Interviewer: The target is an ABC transporter C-terminal domain-containing protein from Tepidimonas sp.

Target sequence: TPSHPATDASAALPTPQRRLGYKERRELEALPGRIEALEAEQRTIEAELGNGTLYGRDPQRAQALAERHAAIEVALMEALERWEALDGWAREESRGSR

Starting nanobody, numbered sequentially: QVQLQESGGGLVQAGGSLRLSCAASGSMDDFKRMGWYRQAPGKEREQVAGILSSGSTHYADSVKGRFTISRDNDTVYLQMNSLKPEDTAVYYCAALERKGESSIRFQSYWGQGTQVTVSS

Predicted starting complex, target first:
């Protein structure tokens, strides 16, 4: 990053040991949309569970929504972790290869 | 601009414990995820543990039951118990900051790393 603060001299990231391949770059470009979709679904589930009465009216549906919410949290962790790792390698590649 | 600073690394005997800390400075914006990575000599950097803003955590299989990630505002911790020589590595703190609404982008930030050495 040309306007990056003086941290370039600090060499915060290690010397690049891995280049991002084509599929990894495509993956990095696709992750924002996937994360947005997961977050949107999570908000919808939270709104329906936040009604406060669903467990009484339809306990089977309430349980299904809670399970899906937990699955979304797992998927979000995986997607965000993947983005973080790929972005870190992309930054290292940009600094090290000119 | 956010800067991350790790502390707490050092030399420890196998079976011992260390507690790593990572403080974020600068912007206090929402960090969606914070986590720890490590890189041993000759190996690629690998994820160790992560924590979401919701409080959900995830651990690499190799450290489950021995390491615990926790967060207190803009500081994240990694409690490492029952350390083994194969845990020897440089440990890096990382964080993802959500950057606005358009195109849903995240900015990653990385610390300088702290050496953890576990002798047998």

Designer: All structures and binding outcomes here are computed, not measured.

Interviewer: The first variant makes R33E, I104V and F106W. Nanobody R33 pairs with target E84 and touches M77, L80 and E81; I104 meets target E36, and F106 meets target I35, L80 and W83. True or false: predicted binding matches the starting design's?

Designer: False; it is far worse, with no reliable pose. Glutamate may be repelled by target E81 and E84, though any of the mutations could contribute.

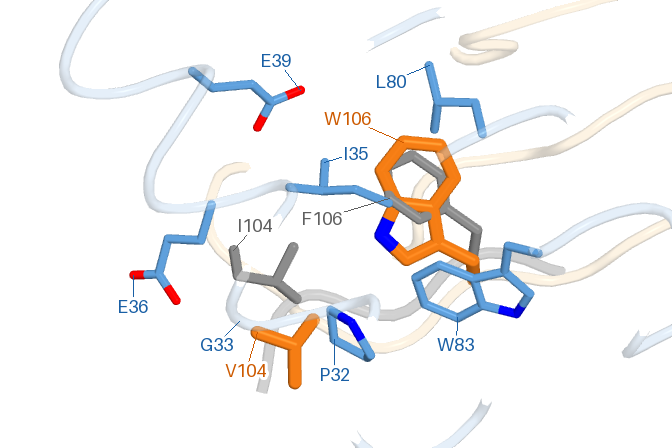
F106W and I104V overlaid on the earlier pose near target I35, E36 and W83, with old side chains gray, new ones orange and target residues blue. Dashes in these pictures mark polar contacts in a single prediction; the text counts only contacts that most of the models share.

Interviewer: Next are R33Q, R98K and S108G. Nanobody R98 pairs with target E39, and S108 hydrogen-bonds to target D87 and R91. Is predicted binding worse?

Designer: Yes, far worse, and the placement is uncertain. Losing both the charge at 33 and the hydroxyl at 108 may cost polar contacts.

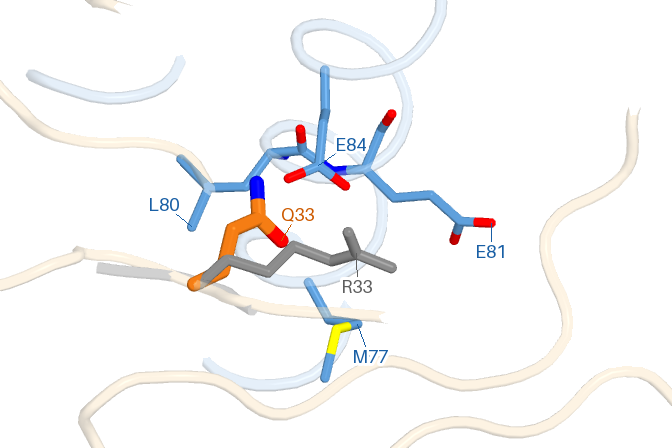
R33Q overlaid on the earlier pose near target M77, L80, E81 and E84.

Interviewer: What about K32W, F106Y and Q107W? Nanobody K32 pairs with target E39 and touches L80, while Q107 grazes target R91. Is this a stronger predicted binder?

Designer: No, much weaker, without a dependable pose. The larger side chains may crowd the interface.

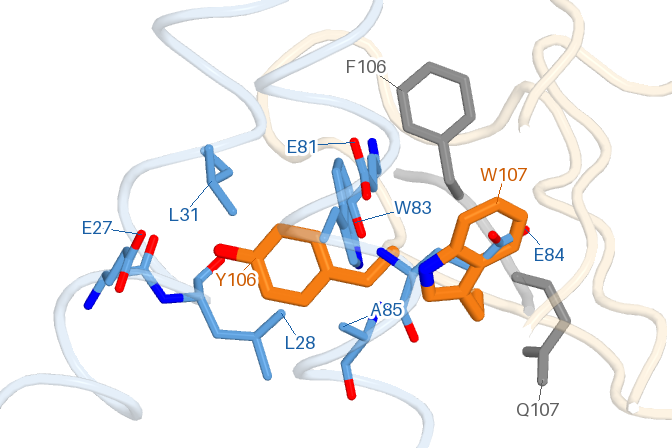
F106Y and Q107W overlaid on the earlier pose near target L31, W83 and E84.

Interviewer: In CDR2, take I51V and S54W. I51 brushes target M77, and S54 hydrogen-bonds to target E73. True or false: predicted binding stays about equal?

Designer: False; it is worse. V51 has no consistent contact, and W54 lies against target E73 and L76. That packing may not repay the lost hydrogen bond.

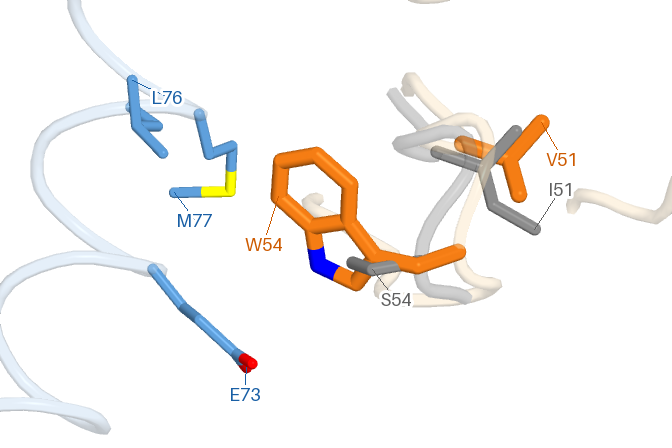
S54W and I51V beside target E73, L76 and M77.

Interviewer: Now K32R, I51L, T57W and H58I. Nanobody H58 rests on target M77, which T57 only skims. Is the modelled binding worse?

Designer: Yes, far worse. No trustworthy pose emerges, so contacts cannot explain it. The starting sequence remains the working design.

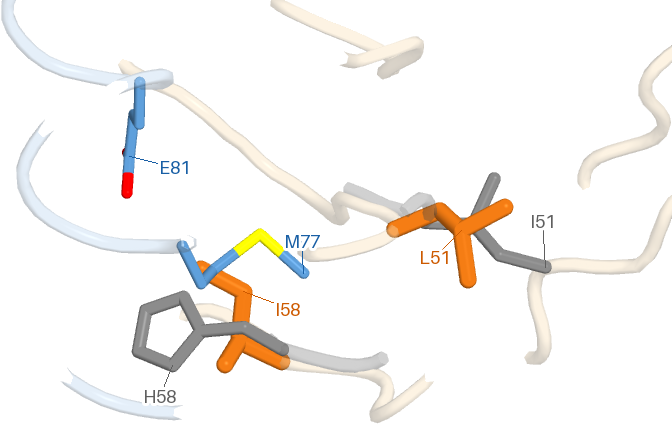
H58I and I51L overlaid on the earlier pose near target M77 and E81.

Interviewer: Consider S56G, H58K, I104P and S108L. S56 hydrogen-bonds to target E73; the others contact target M77, E36 and the D87 region, respectively. Is predicted binding stronger?

Designer: Yes, and this becomes the working design. K58 keeps target M77 and adds a salt bridge to E81. P104 touches target P32 and E36, L108 rests on target E84, and G56 grazes target M77. The new charge pair and packing plausibly outweigh the lost hydrogen bonds, but the credit cannot be divided.

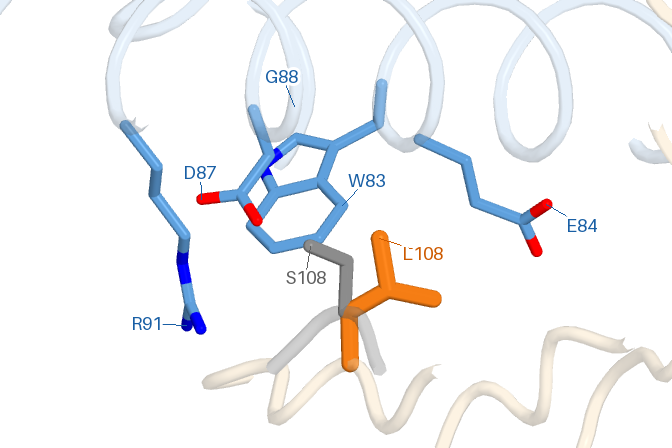
S108L beside target W83, E84, D87 and R91.

Interviewer: Then come G50Q, S54N and L108Y. G50 brushes target M77, S54 bonds to target E73, and L108 meets target E84. True or false: predicted binding equals the working design's?

Designer: False; it is far worse, with no convincing pose. Each replacement is larger, so crowding is possible.

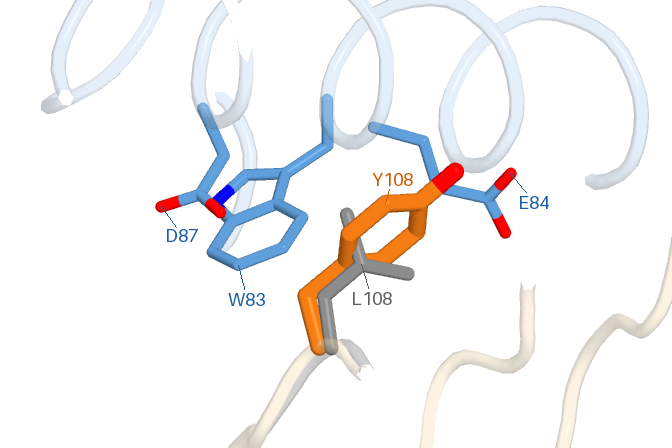
L108Y overlaid on the earlier pose near target W83, E84 and D87.

Interviewer: How about K32L, R33K, L96F and S103T? K32 and R33 still pair with target E39 and E84. In CDR3, L96 sits on target L80 and W83, and S103 grazes target E36. Is predicted binding worse?

Designer: No, about the same, so the working design stands. The pose shifts and both salt bridges go. L32 keeps target L80, K33 keeps target M77 and L80, and T103 makes no lasting contact. F96 adds packing on target E84, perhaps offsetting the losses.

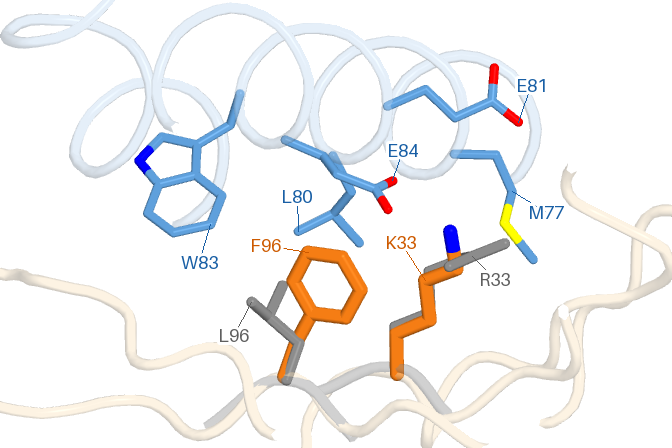
R33K and L96F near target L80, W83 and E84, with the old binder overlaid on the new pose.

Interviewer: Now K32L joins K58N, S102Y and L108R. K58 pairs with target E81, and S102 skims target E36. Is this a stronger predicted binder?

Designer: No, far weaker. N58 offers target E81 only a hydrogen bond, L32 loses target E39, Y102 finds no stable partner, and R108 just brushes target E84 and R91. Giving up salt bridges with little new packing probably hurts.

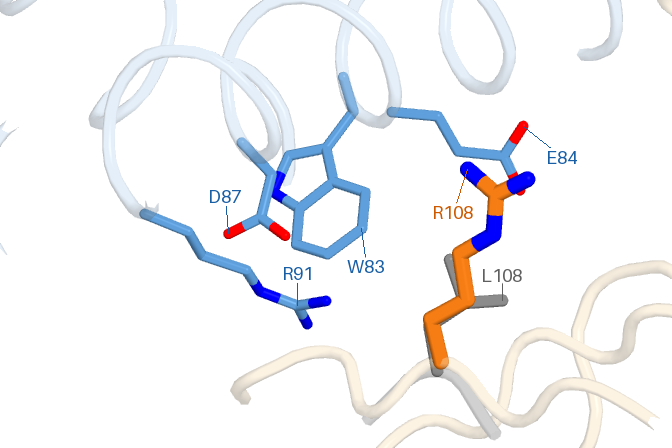
L108R beside target W83, E84, D87 and R91.

Interviewer: Take just R33K and I51V, at the positions pairing with target E84 and brushing M77. True or false: predicted binding is about equal?

Designer: False; it is better, and both mutations enter the working design. K33 keeps the salt bridge and packing on target M77, L80 and E84, but leaves E81. V51 still grazes target M77. The contacts do not explain the gain.

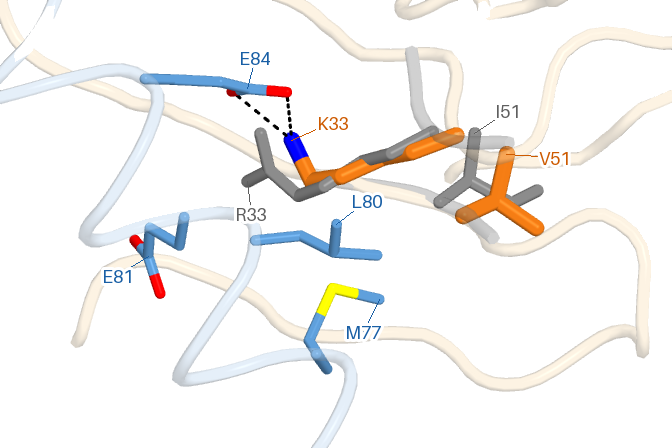
R33K and I51V beside target M77, L80, E81 and E84.

Interviewer: Next are K32L, L52I and L96F. Nanobody L52 lies against target M77. Is predicted binding worse?

Designer: Yes, worse. The pose moves, and I52 adds target E73 and L76. However, F96 trades target L80 for E84, L32 keeps only target L80, and K33 loses its salt bridge. Those losses may outweigh the added packing.

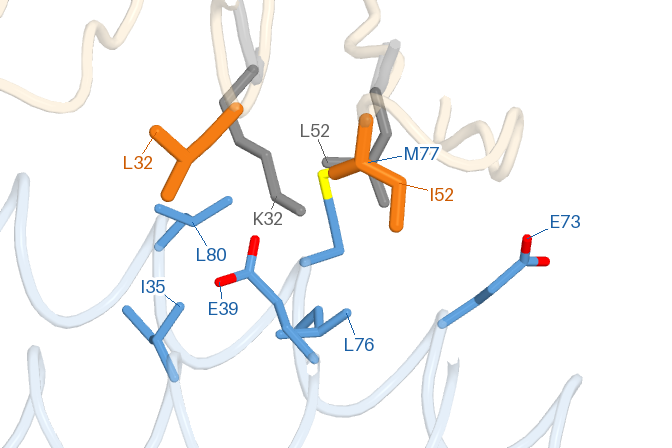
L52I and K32L near target E39, E73, L76, M77 and L80.

Interviewer: And L96F with F106I? Nanobody F106 now covers target P32, I35, L80 and W83. Is modelled binding stronger?

Designer: No, far weaker. F96 touches target L80, W83 and E84, but I106 keeps only target P32 and W83. Nanobody K32 leaves target L80, and K33 loses its salt bridge. The hydrophobic patch around target I35 seems underfilled.

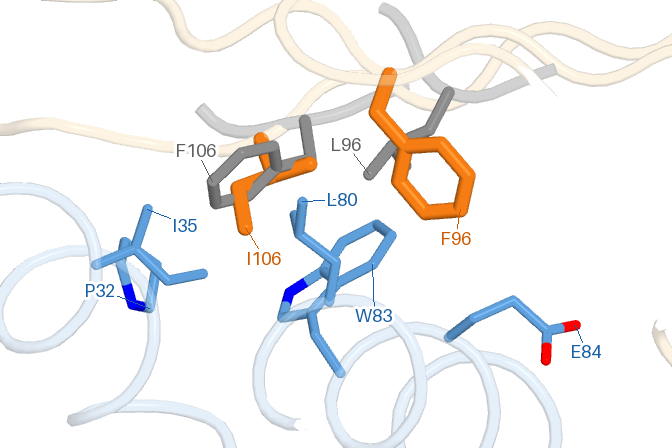
F106I and L96F beside target P32, I35, L80, W83 and E84.

Interviewer: Consider L52F, R98K, P104A and F106T. L52 touches target M77, R98 pairs with target E39, and P104 and F106 share target P32. True or false: predicted binding stays about equal?

Designer: False; it is far worse, and the pose is unreliable. Shrinking the side chains at 104 and 106 may strip away hydrophobic contact.

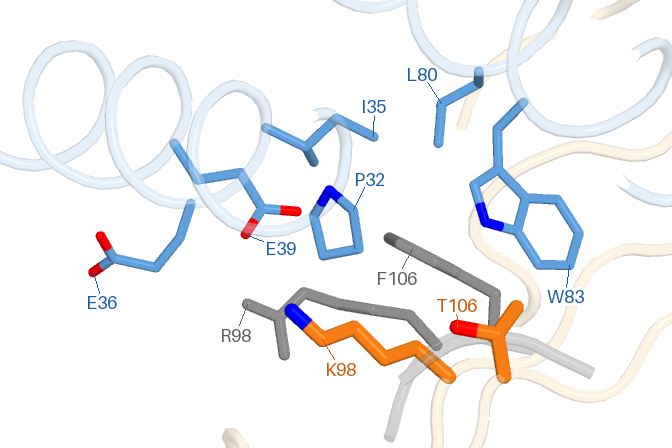
F106T and R98K overlaid on the earlier pose near target I35, E39 and W83.

Interviewer: What of T57V and F106L, replacing a light touch on target M77 and that broad aromatic contact? Is predicted binding worse?

Designer: Yes, worse. V57 still skims target M77, while L106 retains only target W83. Lost coverage of target P32, I35 and L80 is the likely cause.

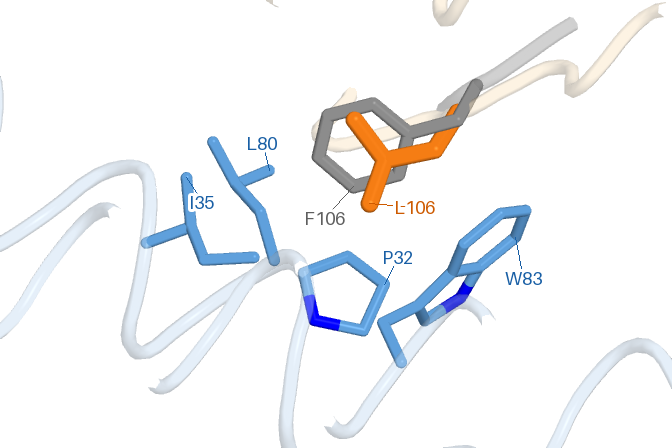
F106L beside target P32, I35, L80 and W83.

Interviewer: Now only L52I and L96F, changing the leucines on target M77 and on L80 and W83. Is predicted binding stronger?

Designer: No, far weaker. I52 adds target E73, but F96 again exchanges target L80 for E84. Losing that hydrophobic contact may matter. The version that also carried K32L fell less.

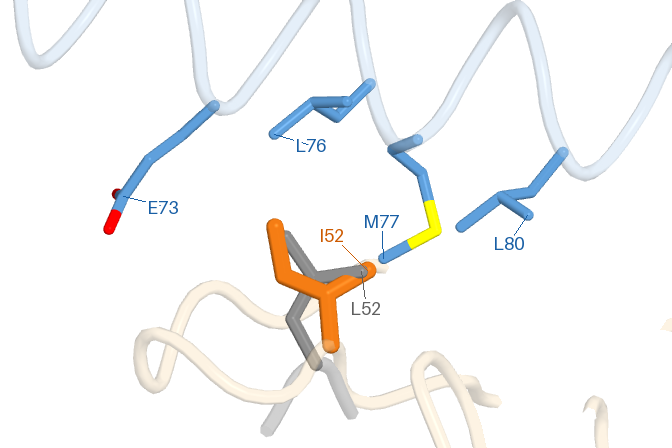
L52I near target E73, L76 and M77, with the old binder overlaid on the new pose.

Interviewer: Combine K32L, L96F and F106I, whose original residues all touch target L80, with K32 also pairing with target E39. True or false: predicted binding is about equal?

Designer: False; it is better, and becomes the working design. L32 packs against target I35, E39 and L80. F96 covers target L80, W83 and E84, and I106 holds target P32 and W83, though K33 loses its salt bridge. Only K32L separates this from the far weaker L96F and F106I pair, so it makes the difference here. Leucine apparently fills the space that F106 vacates.

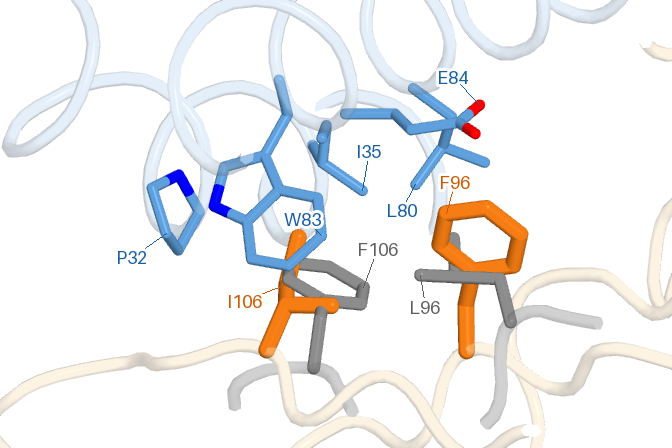
F106I and L96F beside target P32, I35, L80, W83 and E84.

Interviewer: Take S54A, K58D and I106L. S54 bonds to target E73, K58 pairs with target E81, and I106 touches target P32 and W83. Is predicted binding worse?

Designer: Yes, far worse. A54 loses the hydrogen bond, and D58 brings negative charge close to target E81, probably causing repulsion. The pose shifts, L106 swaps target P32 for I35, and L32 loses target I35 and E39.

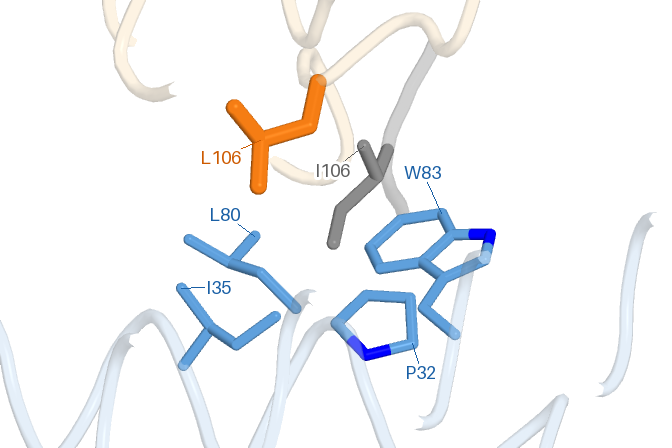
I106L beside target P32, I35, L80 and W83.

Interviewer: Which design is best overall?

Designer: The one carrying K32L, R33K, I51V, S56G, H58K, L96F, I104P, F106I and S108L. It has a confidently modelled interface and is predicted to bind far better than the start.

Final sequence: QVQLQESGGGLVQAGGSLRLSCAASGSMDDFLKMGWYRQAPGKEREQVAGVLSSGGTKYADSVKGRFTISRDNDTVYLQMNSLKPEDTAVYYCAAFERKGESSPRIQLYWGQGTQVTVSS

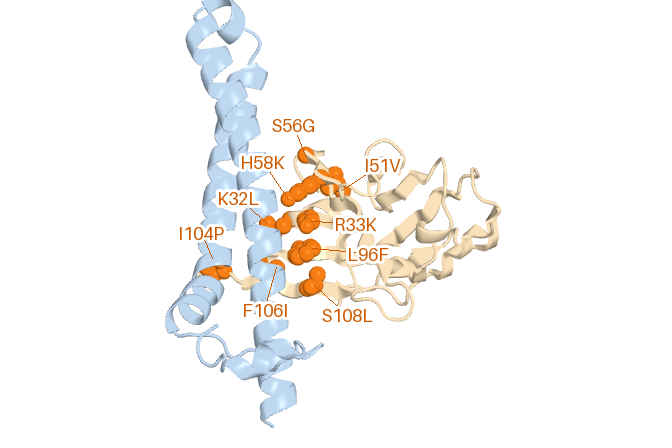
The final complex, with the target pale blue, the nanobody pale orange and side chains that differ from the start as orange spheres.

Interviewer: What does this target want from a binder?

Designer: The predictions favor hydrophobic cover over the helical surface formed by target P32, I35, L76, M77, L80 and W83. Nanobody L32, F96 and I106 supply it as a set, supported by L52, P104, L108 and the long side chain of K33.

Around that patch, they favor positive charges and hydrogen-bond donors facing glutamates: nanobody K58 for target E81, R98 for target E39, S54 for target E73, and framework Y37 for target E84.

They argue against acidic residues at nanobody positions 33 and 58, against adding tryptophans at the interface, and against shrinking position 106 unless a neighbor fills the gap. Those warnings are inferences, since every variant combines mutations.